Designing a minibinder against a Cupriavidus ABM domain-containing protein

The chemical problem at this site on the ABM domain-containing protein from Cupriavidus was its mixed surface. Helices carrying both greasy and charged side chains lay beside a proline-containing loop and a strand, and a binder had to cover these parts while compensating for the water it stripped from their polar groups.

The target sequence was: MIKEIAQITIKPGMDKQFEHGVSQATPLFLRSHGCHGVQLFRSIEQPDQYTLVVDWETVDDHMVLFRESPEFQQWRGLVAETFAAPPHVHHESKVL

The starting design, a 63-residue minibinder that met the target with two helices, was: MSEEERRERYRLAIETYNEMEELEFAMLEEAKANGESEETTEAIEALFFFLYYLMLQYYFRRQ

Predicted complex (target, then binder):
Amino acid sequence: MIKEIAQITIKPGMDKQFEHGVSQATPLFLRSHGCHGVQLFRSIEQPDQYTLVVDWETVDDHMVLFRESPEFQQWRGLVAETFAAPPHVHHESKVL
Amino acid sequence: MSEEERRERYRLAIETYNEMEELEFAMLEEAKANGESEETTEAIEALFFFLYYLMLQYYFRRQ
Repeated sequence: MIKEIAQITIKPGMDKQFEHGVSQATPLFLRSHGCHGVQLFRSIEQPDQYTLVVDWETVDDHMVLFRESPEFQQWRGLVAETFAAPPHVHHESKVL
Repeated sequence: MSEEERRERYRLAIETYNEMEELEFAMLEEAKANGESEETTEAIEALFFFLYYLMLQYYFRRQ
């Protein structure tokens, strides 16, 4: 089990639109092969910045299967307008 | 393949992924600022979908 960590910066005034878009996208992630969870966090210090955390069984489930899927295109359609900058993505494994 | 080789492959793949996302974002923003057609923005998106496919072949289909 690994975590996709997406660091996302949102345009001024579009935080509710973004949060709603992620809520609508949650079932798209959860029905994707290998996905076990979706969480969204908002920075306290810089409230235009969010962290999306997605639980995948493998890195390949995210980078190969999800990225090639219709669910990925639907995800981008729900949220991409709100992005002030391209999301930055990396992967982590839980150690504790 | 060694664990070190696998980690380096993932590192290069995610670095390439993030760089491709940055370029796509910049090209789409420039196209919108210039008032280019929806056909142009759709072509940019299709280009990067194909480039992502090539990246997958290069980094993830190795034996």

All structures and binding outcomes here came from computation, and none was measured.

In the starting model, the binder's first helix ran along target residues F83 to H91 and also reached V59, D60, M63, R67 and R76. Its second helix lay against the target's helical stretch from D60 to E68. Every mutation was in the binder, and each mutant was compared with the baseline, meaning the best design up to that point.

Y17K replaced a first-helix tyrosine that rested against target M63 and V89. The mutant underperformed in silico. The lysine kept M63 but lost V89 and sat close to target R67, so charge repulsion probably added to the loss of aromatic packing. Binder N18 also lost its packing against the strand, and a new salt bridge from binder R61 to target E68 did not compensate.

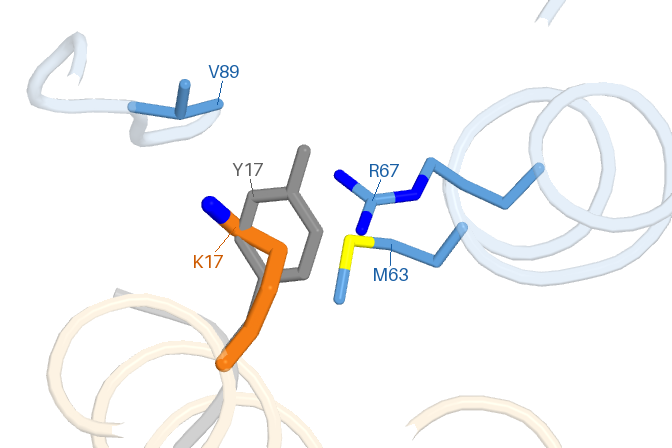
Y17K is shown with target M63, R67 and V89, with the old side chain gray, the new one orange and target residues blue. Dashes in these pictures mark polar contacts in a single prediction; the text counts only contacts that most of the models share.

F25M changed the first-helix phenylalanine that covered the target loop at F83, A84, A85 and P86. It was predicted to weaken binding. Methionine retained the other loop contacts but missed A84, suggesting that a flexible chain covered this patch less well than a broad, rigid ring.

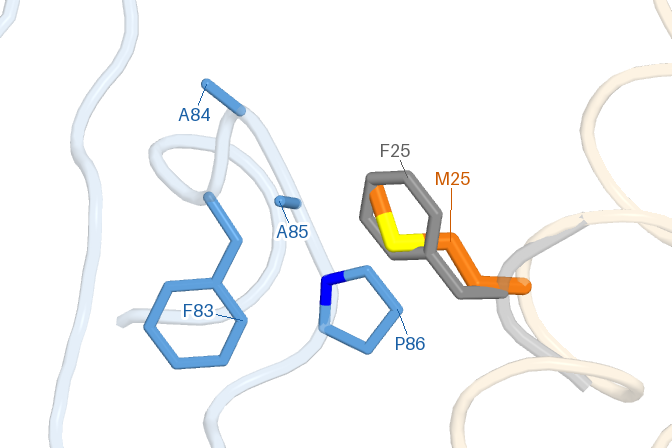
F25M is shown against target F83, A84, A85 and P86.

Binder N18, midway along the first helix, lay against target H88 and V89 and hydrogen-bonded to the V89 backbone. With N18M, the design underperformed the baseline in silico. Methionine touched both residues but had no amide to make that bond, which likely left a backbone polar group without a good partner.

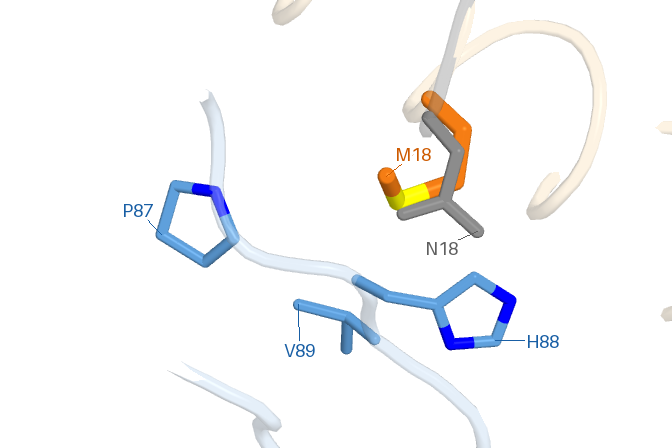
N18M is shown beside target P87, H88 and V89.

N18Y put a tyrosine in place of the same strand-bonding asparagine. Predicted binding was far weaker. The complex could not be modelled reliably, so there were no new contacts to interpret, although the ring may have been too bulky to sit so near the strand.

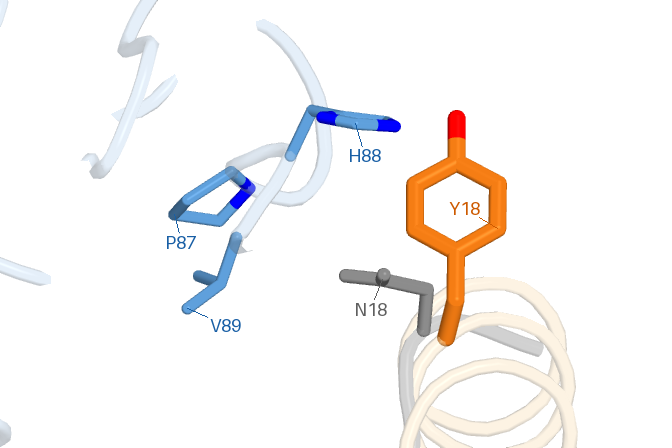
N18Y is shown with target P87, H88 and V89.

E21I exchanged a first-helix glutamate, salt-bridged to target R67, for isoleucine. This mutant outperformed the starting design in silico and became the baseline. The isoleucine settled against target P86 and P87, while binder I14 gained contact with target H90 and binder E45 with target R76. Nonpolar packing against the proline rings was apparently worth more than the ion pair, whose benefit may have been offset by the cost of shedding water.

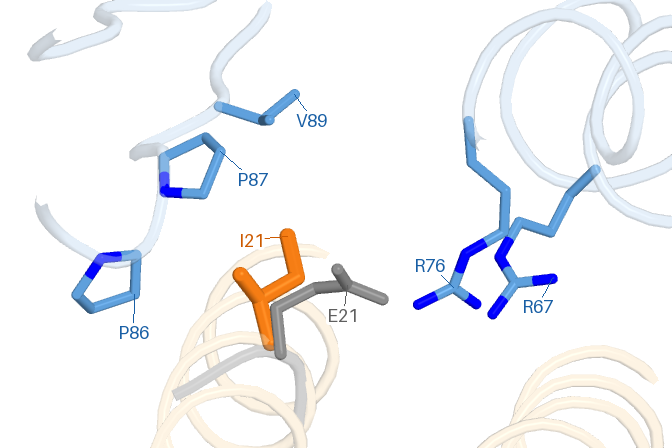
E21I is shown among target R67, R76, P86, P87 and V89.

R61K altered an arginine just beyond the second helix that touched target V64 and paired with E68. Predicted binding was about the same, and the arginine stayed. The lysine found no lasting partner, and contacts from binder E45 to target R76 and binder F49 to target Q73 also disappeared. These interactions seemed to contribute little in this design.

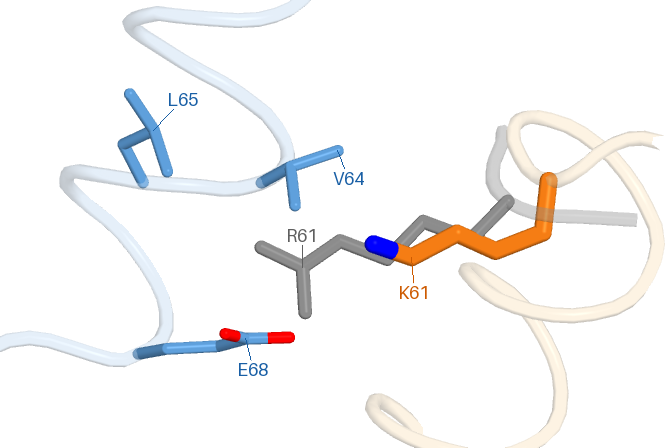
R61K is shown near target V64, L65 and E68.

Near the end of the second helix, F60I replaced a ring lying across target D60, M63 and V64. The mutant ran level with the baseline in silico and was not kept. Isoleucine still reached M63 and V64, and binder Y10 picked up packing against D60, which may have covered the difference. Binder L56 meanwhile traded target R67 for E68.

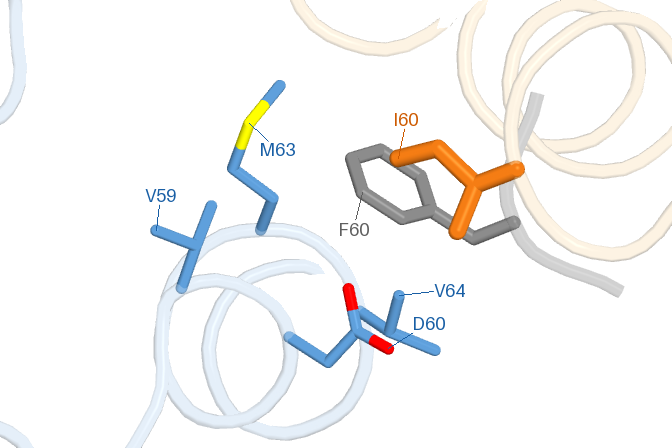
F60I is shown with target V59, D60, M63 and V64.

L28I reshaped a first-helix leucine that only grazed target R76. It made no appreciable difference to predicted binding, so the baseline stood. Isoleucine had no consistent contact, as might be expected at the rim of the interface, and a new hydrogen bond from binder Q57 to target E68 brought no evident benefit.

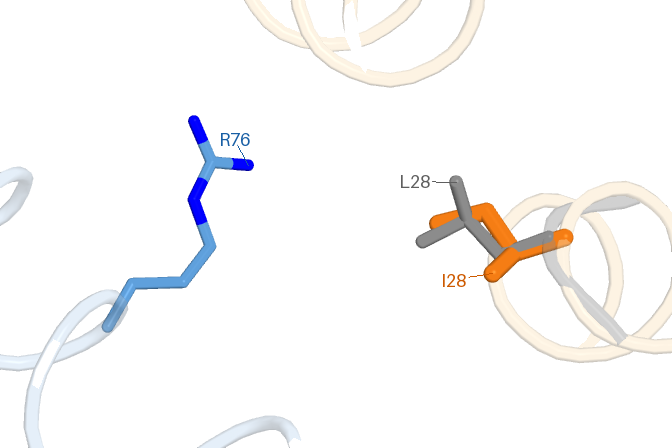
L28I is shown near target R76.

R9I removed a charge early in the first helix, where the arginine had no regular partner on the target. The computed result was essentially unchanged, and the mutation was dropped. Isoleucine also stayed clear of the target, which probably explained the indifference, even though binder L56 lost its contact with target R67.

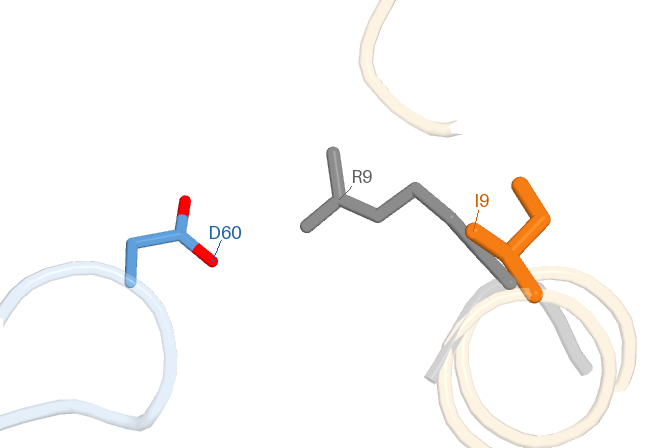
R9I is shown with target D60.

L28M offered a longer, more flexible side chain where leucine had brushed target R76. The mutant matched the baseline in silico without replacing it. Methionine did not settle on the target either. The bond from binder Q57 to target E68 reappeared and binder E45 slipped off R76, with no clear net effect.

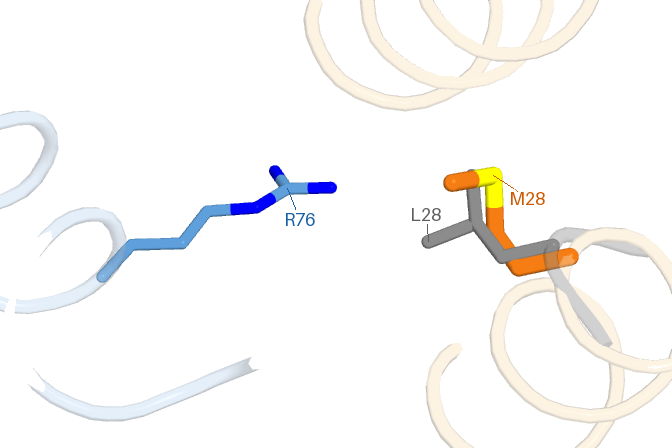
L28M is shown beside target R76.

E45A trimmed a second-helix glutamate that leaned against target R76. Predicted binding hardly moved, and E45 was retained. Alanine only skimmed the arginine, and binder Q57 again bonded to target E68. The glutamate had not been modelled as forming a salt bridge, so there was perhaps little to lose.

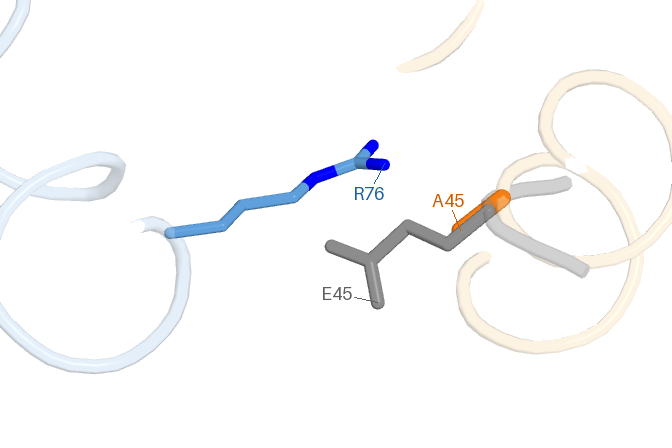
E45A is shown next to target R76.

F49D turned a second-helix phenylalanine that touched target Q73 into aspartate. The mutation was predicted to strengthen binding and joined E21I in the baseline. The aspartate formed salt bridges with target R67 and R76 and a hydrogen bond with Q73. A carboxylate plausibly suited this polar, positive patch better than a hydrophobic ring, and it gave R67 an acidic partner again after E21I had removed one.

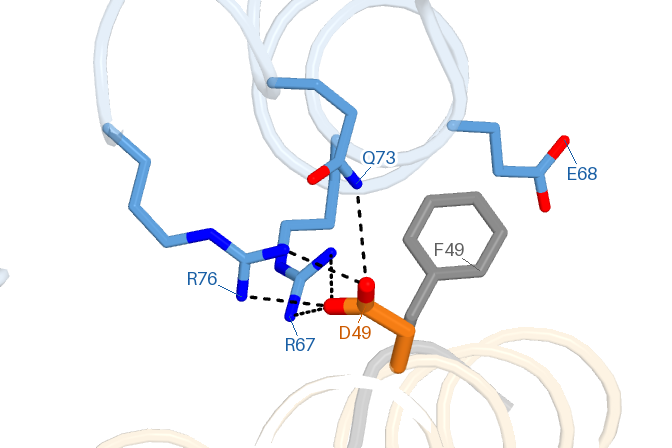
F49D is shown among target R67, E68, Q73 and R76.

N18L substituted a nonpolar residue of similar size for the asparagine, which in this baseline touched target H88 and bonded to the V89 backbone. The mutant underperformed by a wide margin in silico. Leucine contacted H88 and V89 without the hydrogen bond, while binder I14 lost target V89 and H90 and binder Y17 lost V89. Taken with N18M and N18Y, this suggested that the amide helped hold the helix in register with the strand.

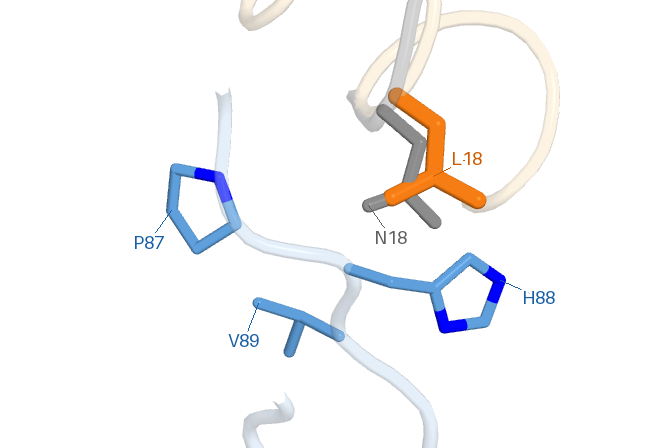
N18L is shown against target P87, H88 and V89.

R61K was then tried on the baseline containing D49, where the arginine still formed a salt bridge with target E68. The prediction was again about even, and R61 remained. Lysine did not maintain the pairing, consistent with a peripheral salt bridge that added little.

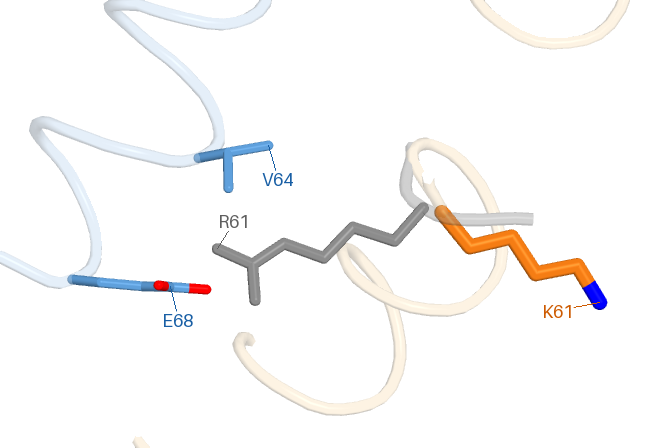
R61K is shown with target V64 and E68.

L56A shortened a second-helix leucine that pressed against target M63 and R67. The mutant outperformed the baseline in silico, and the mutation was carried forward with E21I and F49D. Alanine touched target V64 instead, and binder N18 regained packing against target V89. The smaller residue may have let the helices seat more comfortably or left R67 more room, but the contacts did not settle the reason.

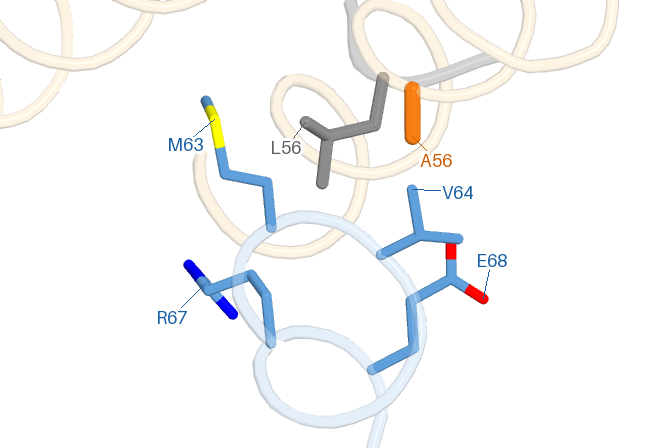
L56A is shown among target M63, V64, R67 and E68.

Y52D placed an acid on the second helix where tyrosine lay against target R67. It was predicted to weaken binding and was discarded. The new aspartate touched R67 and formed a salt bridge with it, but binder D49 lost its own bridge to that arginine. The two acids apparently competed for one partner, so the design gave up a ring merely to move an ion pair.

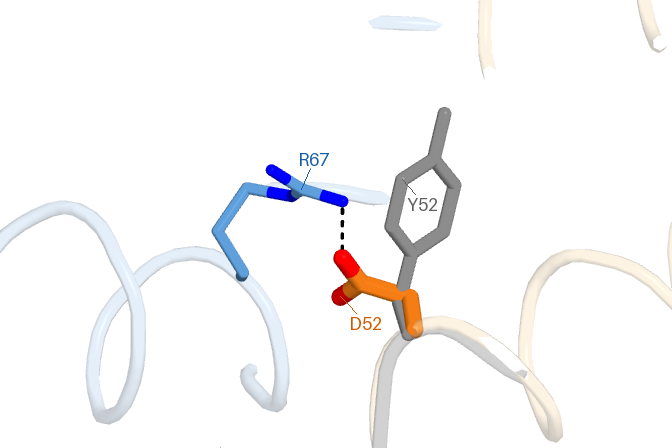
Y52D is shown beside target R67.

F60L replaced the phenylalanine that now spanned target V59, D60, M63 and V64. Computed binding stayed roughly level, leaving F60 in place. Leucine kept M63 and V64, as isoleucine had, which hinted that these were the useful contacts here. Elsewhere, binder Y10 lost its hydrogen bond to target D60, binder A56 lost V64, and binder K32 came near the like-charged target K11, all without a clear net penalty.

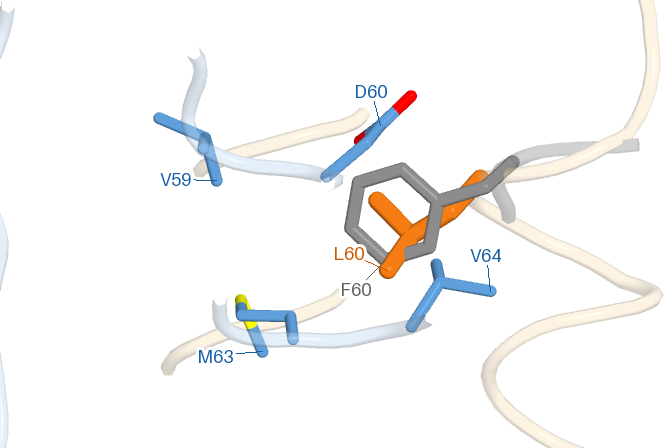
F60L is shown against target V59, D60, M63 and V64.

I14T made a first-helix isoleucine smaller and more polar where it nestled among target M63, V89, H90 and H91. The mutant neither outperformed nor underperformed in silico, and it was not adopted. Threonine made only glancing contact with the same residues. The contacts did not explain why the looser packing cost so little.

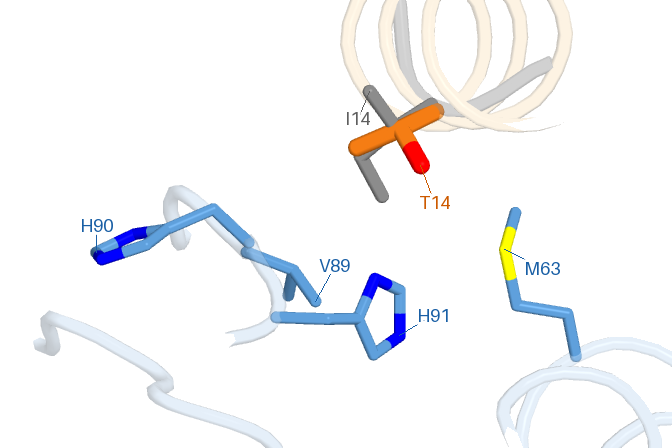
I14T is shown with target M63, V89, H90 and H91.

E22F swapped a first-helix glutamate resting on target P86 for phenylalanine. Predicted binding was much the same, so the glutamate was kept. The ring touched P86 without finding additional partners, and binder N18 lost its packing against target V89. Extra hydrophobic surface seemed to offer little at this position.

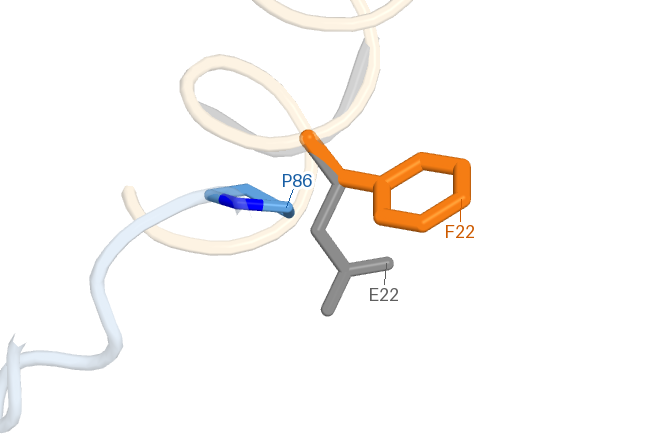
E22F is shown next to target P86.

The best design overall carried E21I, F49D and L56A. It far outperformed the starting design in silico, and its interface was predicted with confidence.

Its sequence was: MSEEERRERYRLAIETYNEMIELEFAMLEEAKANGESEETTEAIEALFDFLYYLMAQYYFRRQ

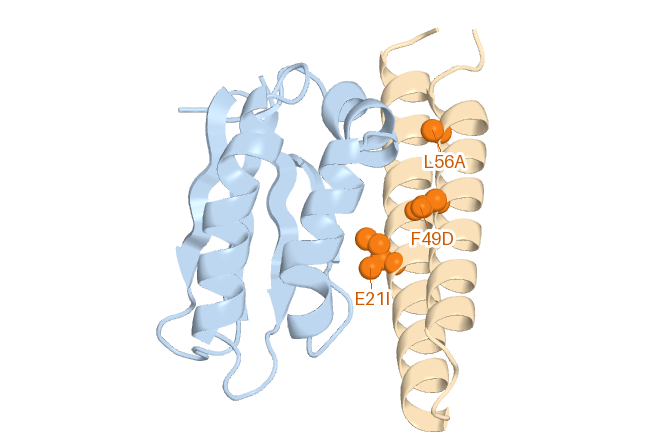
The final complex is shown with the target pale blue, the binder pale orange and the side chains changed by E21I, F49D and L56A as orange spheres.

On the binder's first helix, the predictions favored an asparagine at position 18 to hydrogen-bond with the backbone of target V89, surrounded by nonpolar packing. That meant tyrosine at 17 against target M63 and V89, isoleucine at 21 against P86 and P87, and phenylalanine at 25 over the loop from F83 to P86. On the second helix, they favored aspartate at 49 between target R67, Q73 and R76, tyrosine at 52 against R67, and a small residue at 56 beside V64.

Binder position 60 accepted each hydrophobic residue tried, all of which covered target M63 and V64, while the substitutions tried at 9, 14, 22, 28, 45 and 61 made little predicted difference. The changes to avoid, according to the predictions, were losing the amide at 18, placing a positive charge at 17 near target R67, exchanging the ring at 25 for a flexible chain, and adding an acid at 52 next to the one at 49.